Scientist: The target is the cyclin-dependent kinases regulatory subunit from Mesangiospermae: MGQIQYSEKYFDDTYEYRHVVLPPDVAKLLPKNRLLSENEWRAIGVQQSRGWVHYAIHRPEPHIMLFRRPLNYQQQQENQAQQAMLAK

The starting antibody Fv, numbered sequentially along each chain, is: VH: QVQLQQSGPRLVRPSQTLSLTCAISGDSRSIRRYIWSWIRQSPSRGLEWLGRTQVGSSRRDDYAVSVKSRITVNPDTSRNQFTLQLNSVTPEDTALYYCARLGFIPDSPYHYFAYWGQGTLVTVSS VL: QSALTQPASVSGSPGQSITISCTGTSSDVGSIDGISWYQQHPDKAPKVLLYELSKRASGVSSRFSGSKSGNTASLTISGLQAEDQADYHCSSDTLGSKAVFGGGTKLTVL

Modelled complex:
């Protein structure tokens, strides 16, 4: 039974990125040529914080899932939670 | 047009610290936006990746195992440059040193070295 | 020990096609689909030719093409010209760790 491997993050000016490498037995669960929703990729066993979007399919190696989310997403979520507490 | 201009000493004594600078022109936001590497070249080892730095939302640095105990790569966003510091050099560190910018490939997990500095030949000799 | 193996030298005559191989030697190389190729003339910095196996960098002639077979990536130069005489390096992005370079190939145009 292989493990799901999670890359370190990499960045451009707009997004942070991560790729996830699926072992063969998990990769068999991928729908053909379709991006997965958060609920769907969690259902096949991918575990990561919220906000990640399966944004593209790497055709030569479809078992490598490509994820991105807005740059500084976690800081933005913490700021919003703090502001919601203060507003109460 | 992005250009990487290297500077630094060409002769360093054994046991001293080698310091090189790579200055970026043609994109004033460049240091924060990309991943930056140092690569060296010698007849005996060919091209050898030494390390990288990425500023991003949190800084990430990675170094080659062969030099990890002696190397630091430092970004300087205010001067739009980054530096290589290699401590405790020996004659085995004699090489042609390059700085490089990694290129990001949309829809791919892979990177490549898109731009290179002109190279600095550093001799480590007494 | 190099994780990517290239022939030390190749040669060809003007107008011929030549191929330079880059073979992965261990599981630590990463995917052959992540191979990039660099051209280096004497006393010049390397310049990217191909990335992601077969994609040409901006301004690179269509005479340069990339392919794979098994664990071997190949750079093919068609219509060989005198200015193609240079060193050629392959590199792999080892997912999650570091870049690895091949030993380089000296191309001589006879």
């Amino acid at each position: 039974m292989g493990q799901i491997q999670y890359s370190e993050k990499y960045f451009d000016d707009t997004y942070e990125y991560r790729h996830v490498v699926l072992p063969p037995d998990v990769a068999k669960l991928l729908p053909k040529n379709r991006l997965l929703s958060e609920n769907e990729w969690r259902a096949i066993g991918v575990q990561q914080s919220r906000g990640w979007v399966h944004y593209a399919i790497h055709r030569p190696e479809p078992h490598i899932m490509l994820f991105r989310r807005p740059l500084n997403y976690q800081q933005q979520q913490e700021n919003q939670a703090q502001q919601a507490m203060l507003a109460k | 047009q992005v250009q990487l201009q290297q500077s630094g000493p060409r002769l360093v004594r054994p046991s001293q610290t080698l310091s090189l600078t790579c200055a970026i022109s043609g994109d004033s936001r460049s240091i924060r936006r990309y991943i930056w590497s140092w690569i060296r070249q010698s007849p005996s080892r060919g091209l050898e990746w030494l390390g990288r730095t990425q500023v991003g939302s949190s800084r990430r640095d990675d170094y080659a195992v062969s030099v990890k105990s002696r190397i630091t790569v430092n970004p300087d966003t205010s001067r739009n440059q980054f530096t290589l510091q290699l401590n405790s050099v020996t004659p085995e560190d004699t090489a042609l040193y390059y700085c490089a910018r990694l290129g990001f490939i949309p829809d791919s997990p892979y990177h490549y070295f898109a731009y290179w500095g002109q190279g600095t030949l550093v001799t480590v000799s007494s | 020990q190099s994780a990517l193996t290239q022939p030390a030298s190749v040669s060809g005559s003007p107008g011929q096609s030549i191929t330079i191989s880059c073979t992965g030697t261990s599981s630590d190389v990463g995917s052959i689909d992540g191979i990039s190729w660099y051209q280096q003339h004497p006393d010049k910095a390397p310049k990217v030719l191909l990335y992601e196996l077969s994609k040409r960098a901006s301004g690179v002639s269509s005479r340069f093409s990339g392919s794979k077979s098994g664990n071997t990536a190949s750079l093919t130069i068609s219509g060989l010209q005198a200015e193609d005489q240079a060193d050629y390096h392959c590199s792999s992005d080892t997912l999650g760790s570091k870049a690895v370079f091949g030993g380089g190939t000296k191309l001589t145009v006879l």

Colleague: All the structures and binding effects here come from computational prediction, not from laboratory measurement.

Scientist: Choose one label for heavy-chain H111M: beneficial, detrimental or neutral.

Colleague: Detrimental, by prediction. In the starting design, our reference, this CDR-H3 histidine rests against target Y10. With methionine, the complex has no reliable modelled arrangement, so its contacts are unknown. A flexible chain may be a poor substitute for a flat ring against tyrosine.

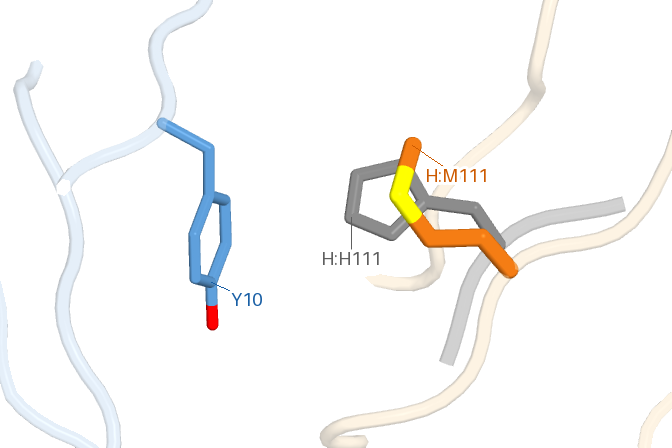
Heavy-chain H111M beside target Y10, with the old side chain gray, the new one orange and the target blue. Dashes in these pictures mark polar contacts in a single prediction; the description keeps to bonds found in a majority of the models.

Scientist: Judge light-chain G34S: does binding drop?

Colleague: No, predicted binding holds steady, and the reference stays. Neither residue at this CDR-L1 position keeps contact with the target. Elsewhere, heavy-chain R33 and R52 lose their salt bridges to target D13 and E8, suggesting that those pairings contribute little.

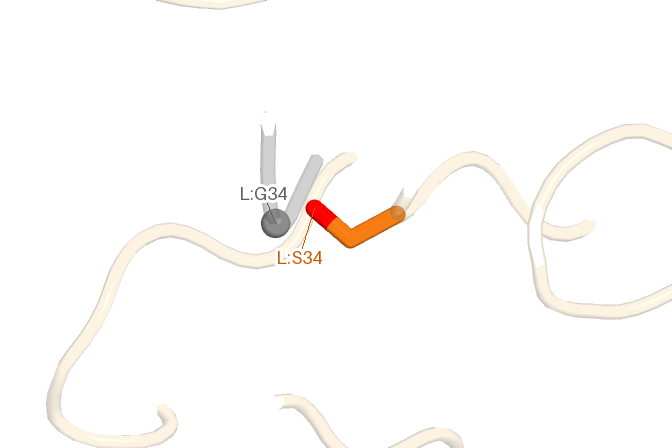
Light-chain G34S, with no target residue near enough to draw.

Scientist: Does heavy-chain R60H bind more tightly or more loosely than the reference?

Colleague: Neither; it is expected to bind about as well, so arginine stays. In CDR-H2, histidine still lies against target E8, with a hydrogen bond replacing the salt bridge. Heavy-chain R52 also loses its bridge to target E8, and heavy-chain D107 its backbone hydrogen bond to target H58. Charge pairing here appears dispensable.

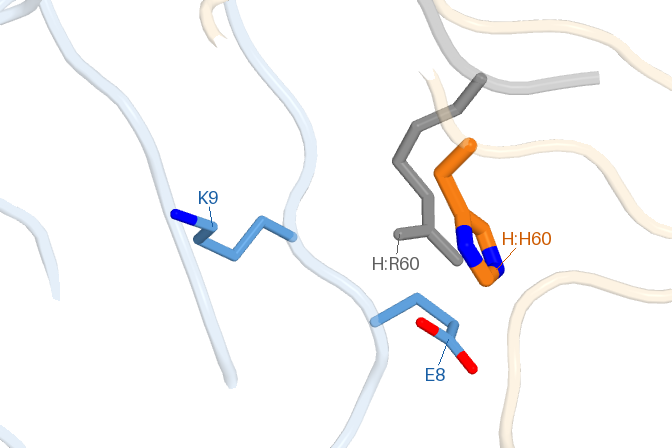
Heavy-chain R60H with target E8 and K9.

Scientist: If heavy-chain P109N were the only difference, would binding remain the same?

Colleague: No, it is predicted to decrease. This CDR-H3 proline nestles against target H19, H58, I64 and L66, whereas the asparagine variant cannot be placed with confidence. A polar amide probably suits that partly hydrophobic patch less well, and proline may also brace the loop.

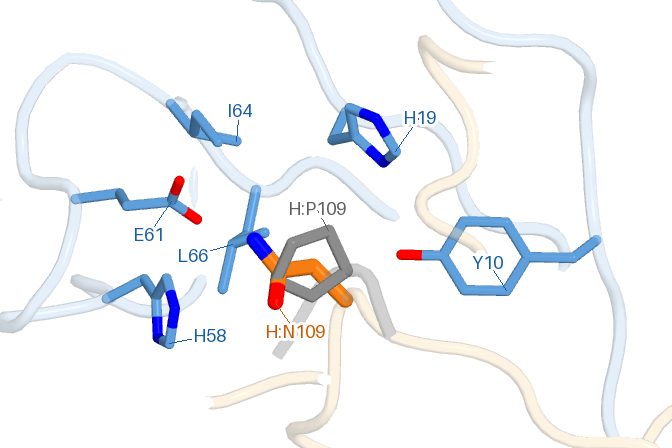
Heavy-chain P109N among target Y10, H19, H58, E61, I64 and L66.

Scientist: Is heavy-chain H111V beneficial, detrimental or neutral?

Colleague: Detrimental in the prediction, with no dependable structure to inspect. Valine, like methionine, is nonpolar and falls short of histidine, so the contact with target Y10 may depend on the ring's shape or polarity.

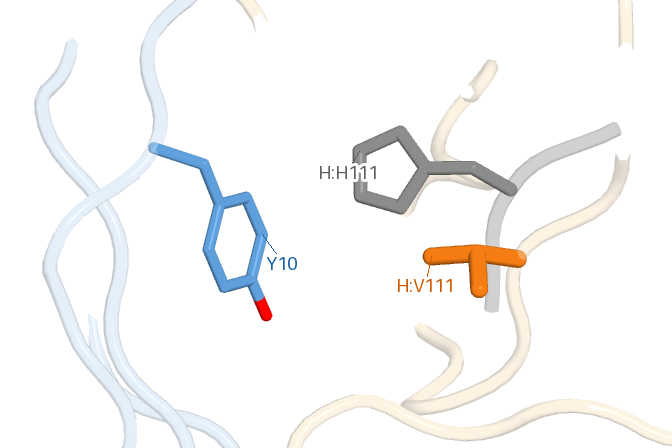
Heavy-chain H111V beside target Y10.

Scientist: Does binding drop with light-chain L95S?

Colleague: Yes, computed binding drops. The CDR-L3 leucine leans on target I64, a pairing of hydrophobic side chains. How the serine variant sits is uncertain, but a small polar residue would plausibly leave that isoleucine less covered.

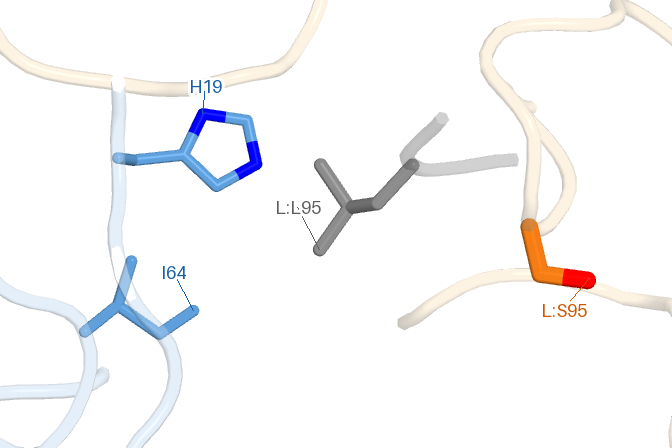
Light-chain L95S laid onto the earlier design's pose, with target H19 and I64.

Scientist: Is light-chain D33Y a tighter or looser binder than the reference?

Colleague: Tighter, as modelled, and it becomes the reference. The CDR-L1 aspartate sits against target E61, putting negative charges together. Tyrosine is neutral and lies against target P60. Both relief of repulsion and the fit of an aromatic ring against proline could help.

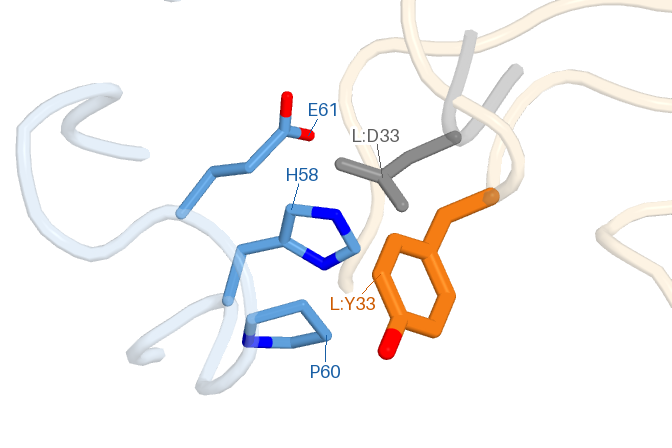
Light-chain D33Y with target H58, P60 and E61.

Scientist: With heavy-chain Y34L as the only further swap, would binding remain the same?

Colleague: Yes, predicted binding is about the same, and the swap is not kept. The CDR-H1 tyrosine only grazes target F11 and D13, and leucine makes no lasting contact, so there seems little to lose. A salt bridge appears between heavy-chain R29 and target D13 without evident benefit.

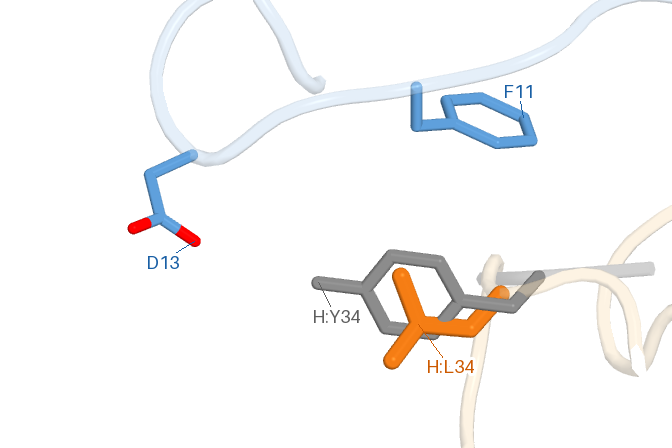
Heavy-chain Y34L near target F11 and D13.

Scientist: Which label fits light-chain A99W: beneficial, detrimental or neutral?

Colleague: Beneficial, by prediction, so it joins light-chain D33Y in the reference. Neither alanine nor tryptophan at this CDR-L3 position consistently touches the target, and the contacts do not explain the gain.

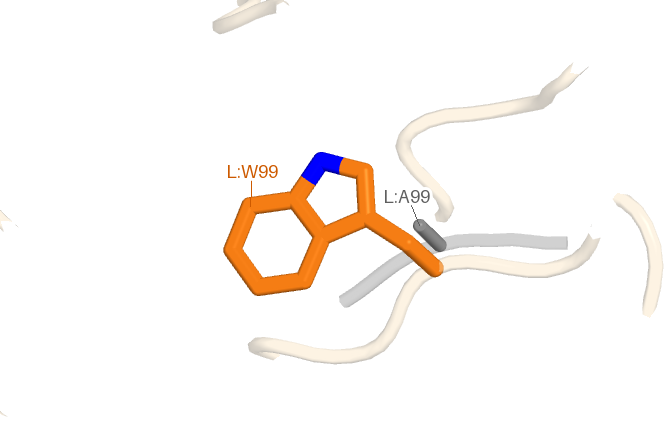
Light-chain A99W, with no target residue within drawing range.

Scientist: Judge heavy-chain P109F: does binding drop?

Colleague: Yes, predicted binding drops sharply, and no trustworthy arrangement emerges. Phenylalanine is hydrophobic, but may be too bulky for proline's place against target H19, H58, I64 and L66. Together with asparagine, this suggests a need for proline's compact shape or constrained backbone.

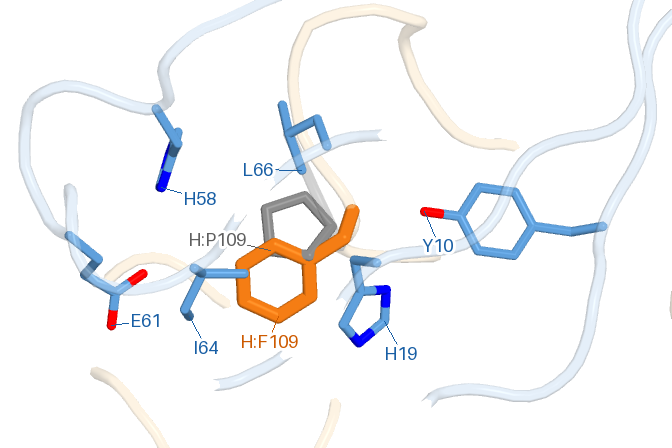
Heavy-chain P109F among target Y10, H19, H58, E61, I64 and L66.

Scientist: Does light-chain Y33T bind more tightly or more loosely?

Colleague: More loosely, in the prediction, so tyrosine stays. Both residues touch target P60 and E61 in this comparison, and heavy-chain D107 even gains a backbone hydrogen bond to target H58, so the contacts alone do not explain it. Since threonine is also neutral, tyrosine's broad ring probably offers something beyond removing aspartate's charge.

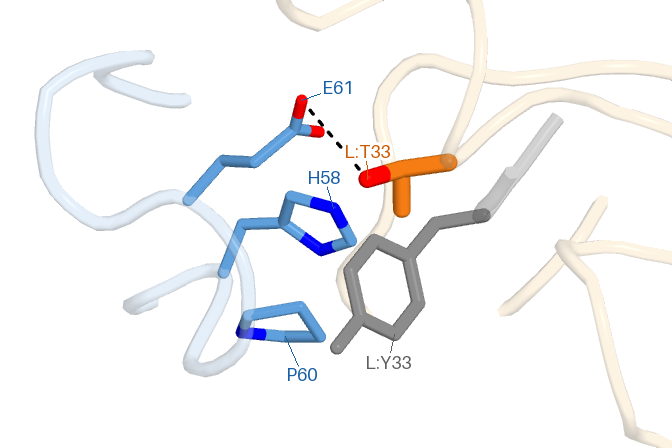
Light-chain Y33T with target H58, P60 and E61.

Scientist: If heavy-chain D107G were the only difference from the reference, would binding remain the same?

Colleague: No, it is predicted to increase greatly, and this variant becomes the reference. The CDR-H3 aspartate rests on target A56, while glycine makes a backbone hydrogen bond to target Y55. Heavy-chain P106 also comes against target Y17, and heavy-chain R33 against target F11. Shedding the charged side chain and freeing the backbone may let the loop settle closer.

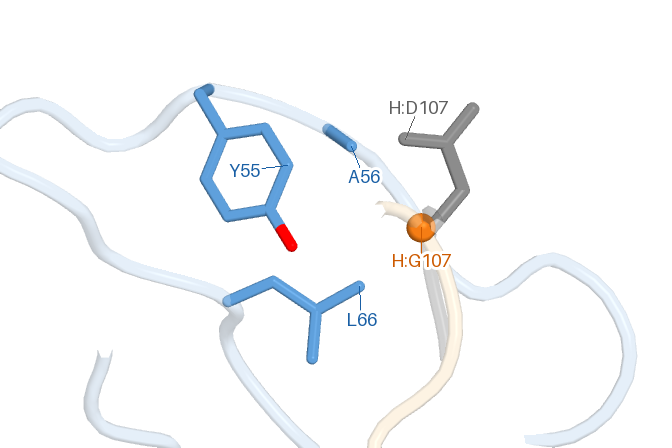
Heavy-chain D107G with target Y55, A56 and L66.

Scientist: Is heavy-chain Y110N beneficial, detrimental or neutral?

Colleague: Detrimental, as computed. The CDR-H3 tyrosine lies against target H58 and hydrogen-bonds to target E61. Asparagine merely brushes that histidine, probably lacking the reach to do both jobs. Light-chain L95 gains contact with target I64, while heavy-chain R33 loses its contact with target F11.

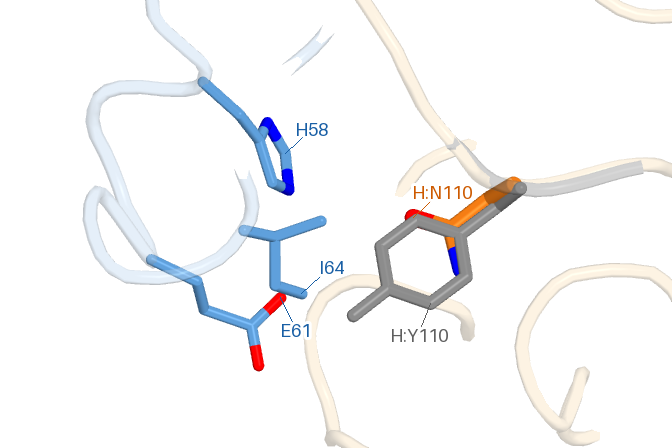
Heavy-chain Y110N with target H58, E61 and I64.

Scientist: Does binding drop with heavy-chain P106A?

Colleague: No, it is expected to hold steady, and the reference stays. Alanine touches target Y17 just as proline does, so a small nonpolar side chain seems sufficient at this CDR-H3 position.

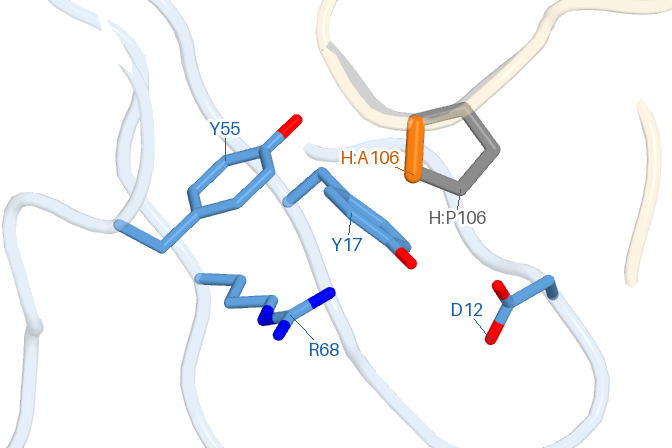
Heavy-chain P106A with target D12, Y17, Y55 and R68.

Scientist: Is heavy-chain I105T tighter or looser than the reference?

Colleague: Neither; modelled binding is similar, and the swap is not kept. Neither side chain at this CDR-H3 position steadily engages the target. Heavy-chain R29 gains a salt bridge to target D13, and heavy-chain R33 a hydrogen bond to the backbone of target D12, with no clear advantage.

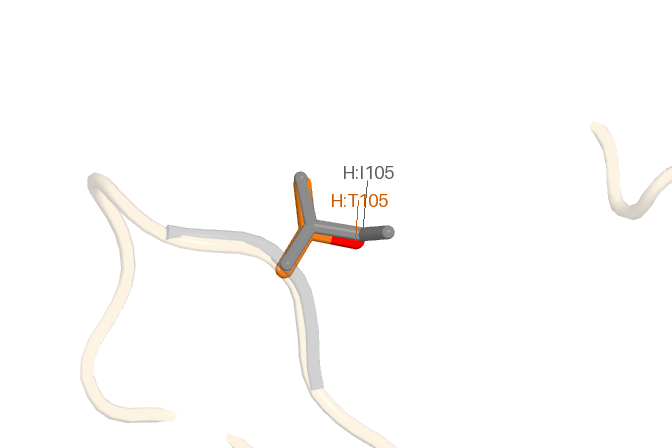
Heavy-chain I105T, with no target residue close enough to show.

Scientist: Which design ranks best overall?

Colleague: The one with light-chain D33Y+A99W and heavy-chain D107G. It is predicted to bind far better than the start, with a confidently modelled interface: VH: QVQLQQSGPRLVRPSQTLSLTCAISGDSRSIRRYIWSWIRQSPSRGLEWLGRTQVGSSRRDDYAVSVKSRITVNPDTSRNQFTLQLNSVTPEDTALYYCARLGFIPGSPYHYFAYWGQGTLVTVSS VL: QSALTQPASVSGSPGQSITISCTGTSSDVGSIYGISWYQQHPDKAPKVLLYELSKRASGVSSRFSGSKSGNTASLTISGLQAEDQADYHCSSDTLGSKWVFGGGTKLTVL

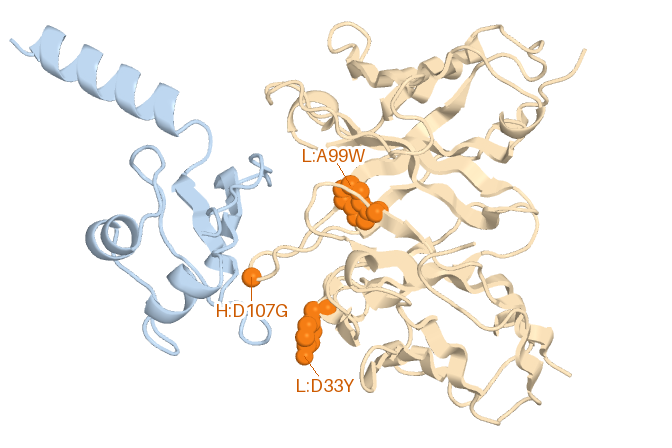
The whole final complex, with the target pale blue, the binder pale orange and side chains that differ from the start as orange spheres.

Scientist: What does this target want from a binder?

Colleague: The predictions favor an interface centred on CDR-H3. Heavy-chain G107 offers its backbone to target Y55, and heavy-chain P109 fits compactly against target H19, H58, I64 and L66. Rings are preferred at heavy-chain Y110, reaching target H58 and E61, and heavy-chain H111, against target Y10. Heavy-chain F104 covers target Y10, F11 and Y17, though no variant tests it.

On the light chain, they favor aromatic Y33 beside target P60 and E61, leucine over serine at 95, and tryptophan at 99 for reasons that remain unclear. Salt bridges to target E8 and D13 come and go with little predicted effect. The things to avoid are negative charge next to target E61, aspartate at heavy-chain 107, a polar or bulky replacement for heavy-chain P109, and giving up the rings at heavy-chain 110 and 111 or light-chain 33.